The target is a transcriptional regulator from Cyanobacteriota, or possibly one domain of it: MKEMKMPTSDSYRESLIESLKDAEHAGGFIGAILEEKDPEPALLRNAIRKVIEARIRMNALSESAKEHHEKLDKMLTESGGSEIYCLVELLEALGFKLEITVADPEWSADSESTDFGESELSPEPANL

The starting design was an 87-residue minibinder: MSEEEIKINAKNFEIEVKDGVLRVKSKDGEIDYKEVAEAIKKYIEKMSGSILEVIFKKLLELLAMLFEFVKEVLPGVEIVIKYVEEN

Modelled complex:
């Protein structure tokens, strides 16, 4: 029997970071935080840091990604992220929604078999 | 013909939305994020009803930063901005 650690706040944090290794889940995590109505500004910065930590543990963080993270983290640290939440508020007021999703989001819950790609998608249904 | 091109020309940046692609180009090569935040707050307060060209000024520089972060950090994931009506 291996030694079991009792669940703690640190154990919860480790479990969260492990789940954030999945890129789609990490995108959804960030997206949900951006939709918070009354967020603490540090919430976004801490979420971004956890996503980055997950990528680091996977040895999957490129130099370009590090540079982009550093710029974003500096802004979030200096302003608490108010600019980003202002952006989200503005987009929502204009009828737009910012989503973080898979790169091919043709997915629709209602159009099950009908297919996104059936007749309207194909530019040349005959043989490509 | 109707490319639905949006062009916003400001002192320090230019924003173009074309074919669903957002581009932000700095005219000076430097953008102060505090200035962007102030501009966004000001436009939000003033622009509650009228919007397209002006809303994209400094706002889109922040979008570009967030876009690049997600693209570089999360493979196979991207940010999409959709026009969404009330459910």
């Amino acid at each position: 029997m291996k030694e079991m650690k009792m669940p703690t706040s640190d154990s919860y944090r480790e479990s969260l970071i492990e789940s954030l290794k999945d890129a789609e889940h990490a995108g959804g995590f960030i997206g949900a935080i951006l939709e918070e109505k009354d967020p603490e500004p540090a919430l976004l910065r801490n979420a971004i840091r956890k996503v980055i930590e997950a990528r680091i543990r996977m040895n999957a963080l490129s130099e370009s990604a590090k540079e982009h993270h550093e710029k974003l983290d500096k802004m979030l640290t200096e302003s608490g992220g108010s600019e980003i939440y202002c952006l989200v508020e503005l987009l929502e007021a204009l009828g737009f929604k910012l989503e973080i999703t898979v790169a091919d989001p043709e997915w629709s819950a209602d159009s099950e078999s009908t297919d996104f790609g059936e007749s309207e998608l194909s530019p040349e249904p005959a043989n490509l | 013909m109707s490319e639905e091109e949006i062009k916003i020309n400001a002192k320090n940046f230019e924003i173009e939305v074309k074919d669903g692609v957002l581009r932000v180009k700095s005219k000076d090569g430097e953008i102060d994020y505090k200035e962007v935040a102030e501009a966004i707050k000001k436009y939000i307060e003033k622009m509650s009803g009228s919007i397209l060209e002006v809303i994209f000024k400094k706002l889109l520089e922040l979008l570009a930063m967030l876009f690049e972060f997600v693209k570089e950090v999360l493979p196979g994931v991207e940010i999409v901005i959709k026009y969404v009506e009330e459910n």

The target's site combines helices bearing residues such as Ala23, His68, Met75 and Leu87 with a strand running from Phe96 to Val102, followed by a loop carrying Trp107. All structures and binding effects described here were computed, not measured. The starting design could not be placed on the target with confidence, and each variant was compared with the baseline, the best design up to that point.

G29D with E68V was predicted to improve binding by a large margin. A credible complex emerged, with the binder's Val68 against the target's His68 and its loop residue Asp29 grazing Ser64 and His68. Valine may suit the histidine ring better than a charged glutamate, though neither substitution was tested alone. This became the baseline.

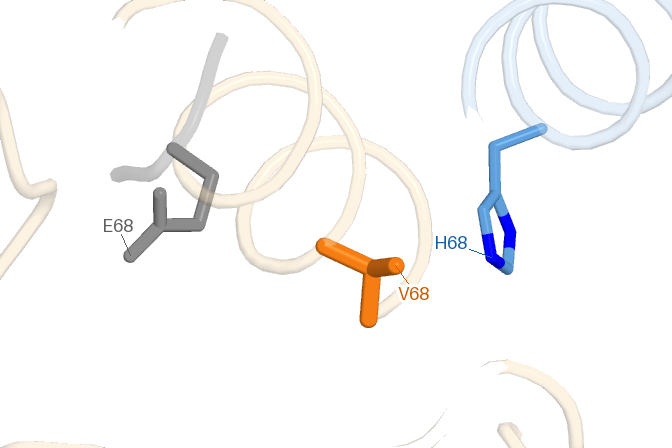
E68V beside the target's His68, with the old binder laid onto the new pose (old side chain gray, new one orange, target residues blue). Each close-up shows one of several predicted models, with close polar atoms joined by dashes; the discussion ignores those that don't recur across predictions.

D29G with V77L: predicted binding deteriorated. Glycine gave up the light contacts of Asp29. On the binder's fourth strand, Leu77 reached beyond the target's Ala23 to Glu24 and Ile100 through Val102, but the pose shifted and the binder's Tyr33 lost its hydrogen bond to His68.

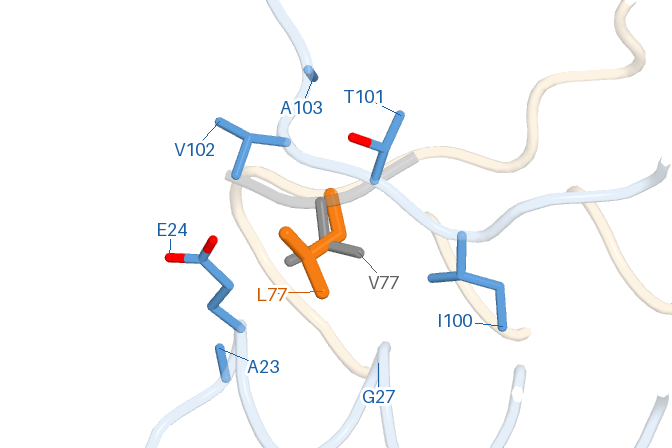
V77L among the target's Ala23, Glu24 and Ile100 through Ala103.

After L59S and Y83N, the modeled binder held the target more tightly. Ser59, in the second helix, kept leucine's contacts with the target's Glu83 and Leu87 and added a hydrogen bond to the Glu83 backbone. The binder's Asn83 stayed against Phe96 but no longer reached Gly95. Smaller side chains may have let the surfaces settle together, and both were carried forward.

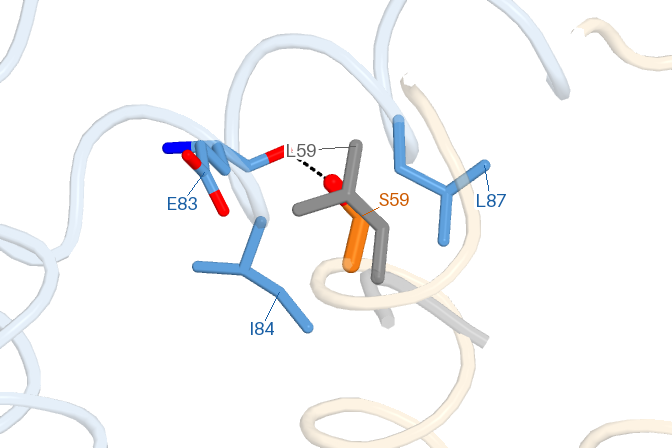
L59S beside the target's Glu83, Ile84 and Leu87.

With Y33Q and L63I, the binder was predicted to bind less avidly. In the first helix, Tyr33 had rested against the target's His68 and Lys71 and hydrogen-bonded to the histidine, whereas glutamine offered only a bond to Lys71. Ile63 kept the target's Leu87 and Leu98 and added Ile84, so the missing aromatic ring seemed the likelier cost.

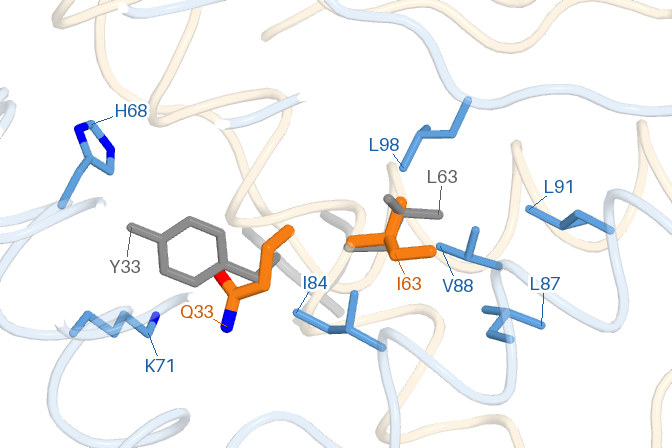
L63I and Y33Q, with target residues including His68, Lys71, Leu87 and Leu98.

The modeled complex suggested that E16S with N83E left binding about the same. Ser16 still touched the target's Trp107 without glutamate's hydrogen bond, which therefore looked dispensable. The binder's Glu83 met Phe96 as asparagine had. The baseline stayed in place.

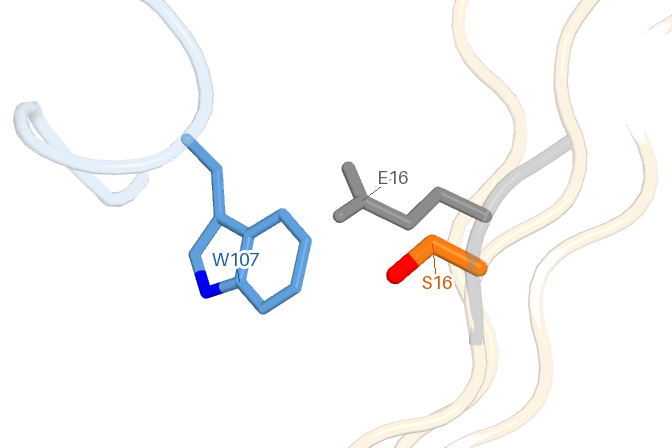
E16S next to the target's Trp107.

For F56M with L74M, predicted affinity was retained. Met56 kept the target's Leu87 but lost Leu90, while Met74 kept Ala26 but lost Ala23. Flexible, nonpolar methionine apparently served well enough at both spots, but neither substitution was adopted.

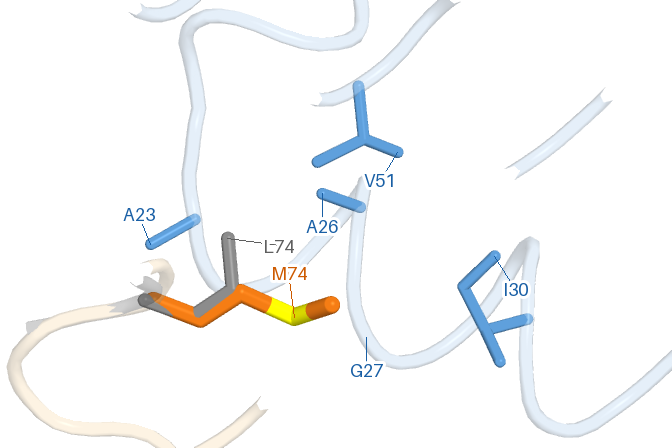
L74M near the target's Ala23, Ala26 and Ile30.

R23K with Y33A was expected to impair binding. Lys23 lay against the target's Trp107 as arginine had, but Ala33 was too short to keep tyrosine's hold on His68 and Lys71. As with glutamine, losing the ring and its hydroxyl was a plausible cause.

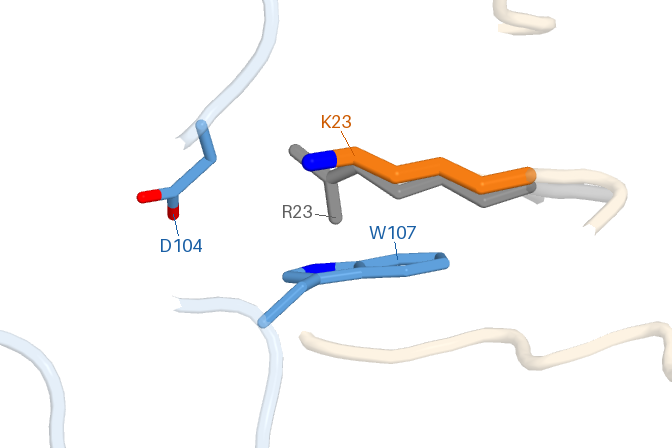
R23K with the target's Asp104 and Trp107.

E72D with E78A: computed binding fell sharply. The shorter Asp72 stayed by the target's Ala65 and gained hydrogen bonds to Ser64, His68 and the Ala65 backbone. Ala78 preserved the backbone pairing with Thr101 but lost Ala103, and the binder's Glu16 and Arg23 both left Trp107. The new bonds may have been poor compensation for a looser grip on that target loop.

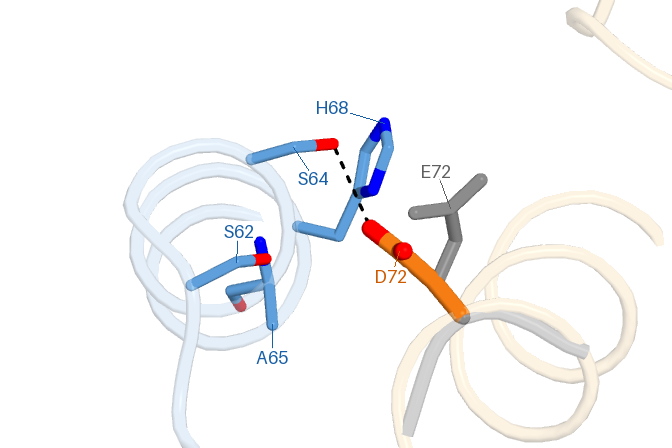
E72D beside the target's Ser64, Ala65 and His68.

After S50L and S59I, the binder was expected to hold on more loosely. Leu50 made fuller contact with the target's Leu94, but the binder's Ser48 lost both Leu94 and Phe96. Ile59 still touched the target's Glu83 and Leu87, though it had no hydroxyl to offer the Glu83 backbone. Either change could have been responsible.

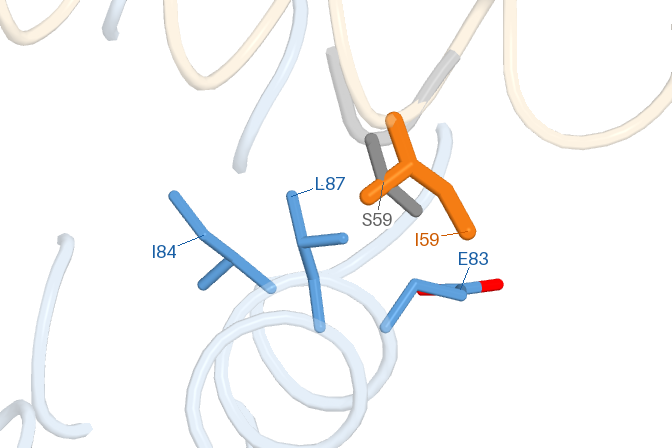
S59I beside the target's Glu83, Ile84 and Leu87.

With K58L and E78G, the modeled binder bound far less avidly. Leu58 traded the target's Met75 for Glu83 and Cys86, and the binder's Ile44 lost Leu91 and Phe96. Gly78, like alanine, kept the Thr101 pairing but lost Ala103. Glycine also tends to destabilize strands, although the glutamate's reach was what both replacements lacked.

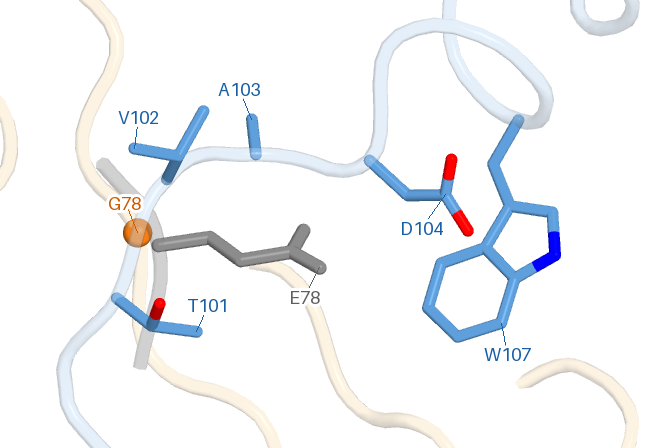
E78G alongside the target's Thr101 through Asp104 and Trp107.

Modeling suggested that S59Q with K82R made little difference to binding. Arg82 reproduced lysine's salt bridge to the target's Glu99 and its backbone pairing with Lys97. Gln59 stayed against Glu83 and Leu87 without serine's hydrogen bond, so polarity there may have mattered more than that particular bond. The baseline was unchanged.

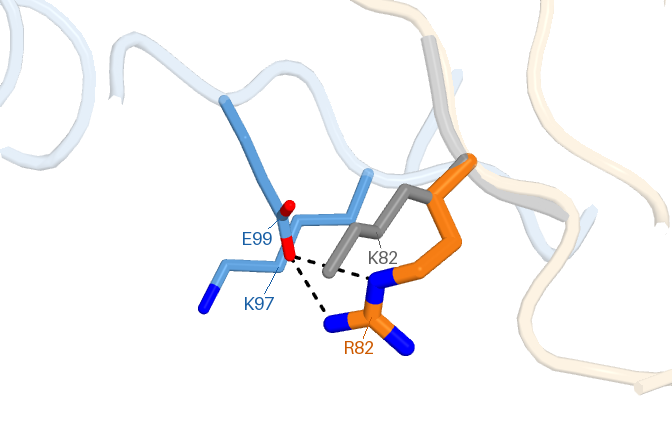
K82R opposite the target's Lys97 and Glu99.

Under Y43R and V73A, predicted affinity dropped steeply. No reliable complex remained. Tyr43 had leaned on the target's Phe96, and Val73 had nestled among Ile52, Arg55, Leu61 and Ala65. Putting a charge beside the phenyl ring or underfilling that pocket could each explain the result.

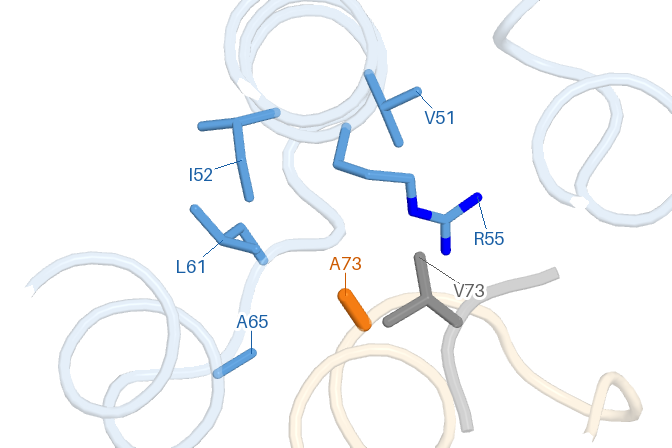
V73A among the target's Ile52, Arg55, Leu61 and Ala65.

R23M with V77I was predicted to weaken binding. Met23 still touched the target's Trp107, but without a positive charge to attract the ring. Ile77 extended from Ala23 to Glu24 and Ile100 through Val102, just as leucine had. Extra nonpolar bulk beside an acidic residue may have been unhelpful, though the contacts gave no clear answer.

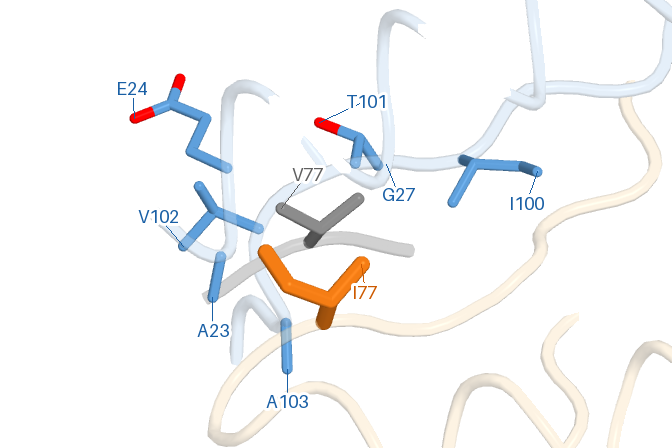
V77I among the target's Ala23, Glu24 and Ile100 through Ala103.

L52Y, L60V and E72A together: modeled binding declined. Tyr52 lost leucine's contact with the target's Leu90, Val60 kept Leu87, and Ala72 kept Ala65 but lost His68. Contacts from the binder's Lys58 and Glu61 to Met75 also disappeared. The loss may have been spread over several positions.

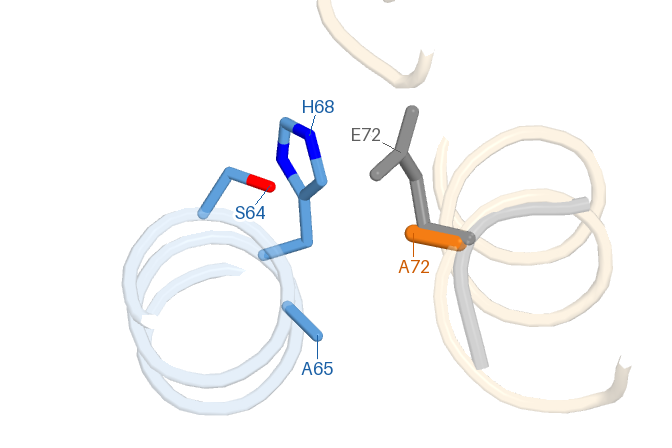
E72A beside the target's Ser64, Ala65 and His68.

After V77K and I79V, the binder was predicted to grip more tightly. Lys77 spanned the target's Ala23, Glu24, Ile100 and Thr101 and formed a salt bridge with Glu24. Leucine and isoleucine had covered similar ground, which pointed to the charge as the useful difference. Val79 kept Leu98 but gave up Ile100, and the binder's Val80 gained Glu99 and Thr101. Both substitutions joined the baseline.

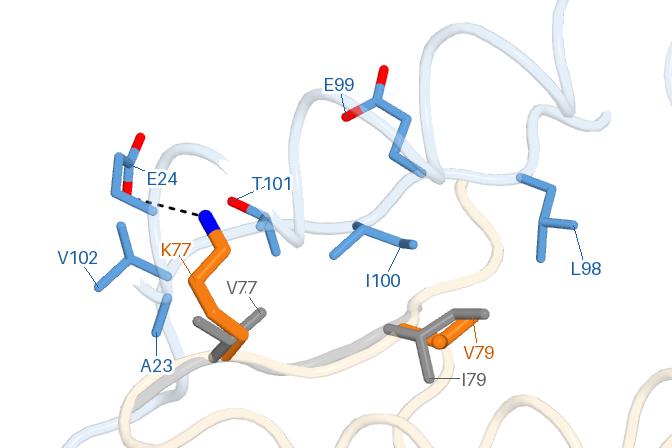
V77K and I79V with the target's Ala23, Glu24 and Leu98 through Val102.

With K7T, F56L and L62M, the binder was expected to bind much less avidly. Position 7 had no stable target contact before or after. Leu56 lost the target's Leu87 and only brushed Leu90, while Met62 kept Met75 and Leu76 but lost Ile84. Thinner nonpolar coverage was a likely cause, especially as the tolerated Met56 had kept Leu87.

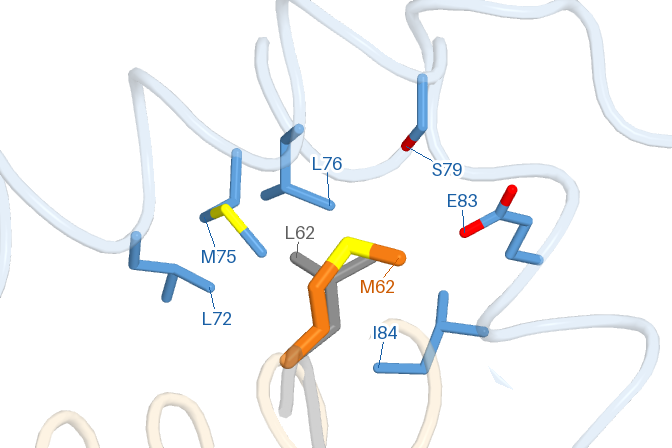
L62M among the target's Leu72, Met75, Leu76 and Ile84.

The model suggested that K71A, K82R and E85K together tightened binding. The binder's position 71 made no lasting target contact either way, Arg82 kept the Glu99 salt bridge, and Lys85 touched Gly95 more lightly than glutamate had. Elsewhere, the binder's Lys25 gained a hydrogen bond to the Trp107 backbone, while its Asp29 came near the like-charged Glu67. These contacts did not clearly explain the gain, though added positive charge may suit this acidic target. All three substitutions were kept.

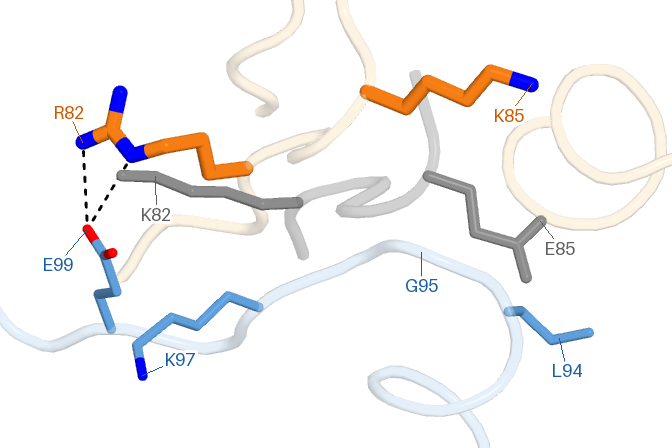
K82R and E85K with the target's Leu94, Gly95, Lys97 and Glu99.

That variant was the best overall, with a confident modeled interface and far better predicted binding than the start. It carried G29D, L59S, E68V, K71A, V77K, I79V, K82R, Y83N and E85K: MSEEEIKINAKNFEIEVKDGVLRVKSKDDEIDYKEVAEAIKKYIEKMSGSILEVIFKKSLELLAMLFVFVAEVLPGKEVVIRNVKEN

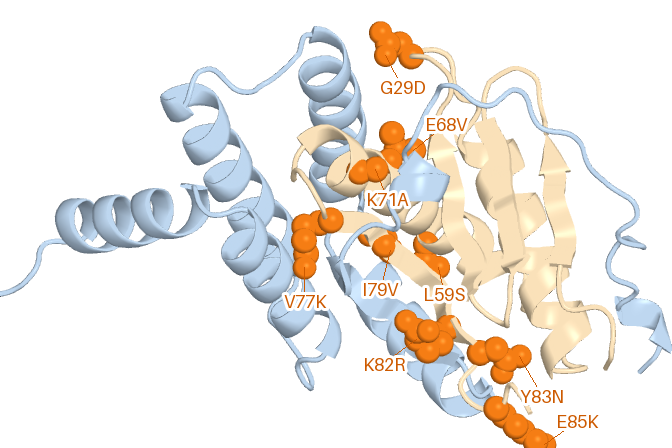
The final complex, with the target pale blue, the binder pale orange and side chains that differ from the start as orange spheres.

For this target, the predictions favor a binder strand, around positions 76 to 84, whose backbone pairs with the target's Gly95 to Ala103 stretch. Its side chains do best with a positive charge at 77 for Glu24, lysine or arginine at 82 for Glu99, and glutamate at 78 reaching toward Ala103 and Asp104. The binder's Arg23 and Lys25 cover the nearby Trp107.

Across the target's helices, they favor nonpolar side chains: the binder's Phe56, Leu62 and Leu63 against the patch around Ile84 and Leu87, Leu52 against Leu90, and Val73 in the pocket by Ile52. The binder's Tyr33 and Val68 suit the target's His68, Tyr43 suits Phe96, and position 59 appears to prefer a polar residue.

The changes to avoid are losing the ring at 33, shortening 72, 73 or 78, adding a charge at 43, losing the reach from 56 to Leu87, and placing larger nonpolar residues at 77. Because substitutions always came in groups, each of these preferences remains an inference.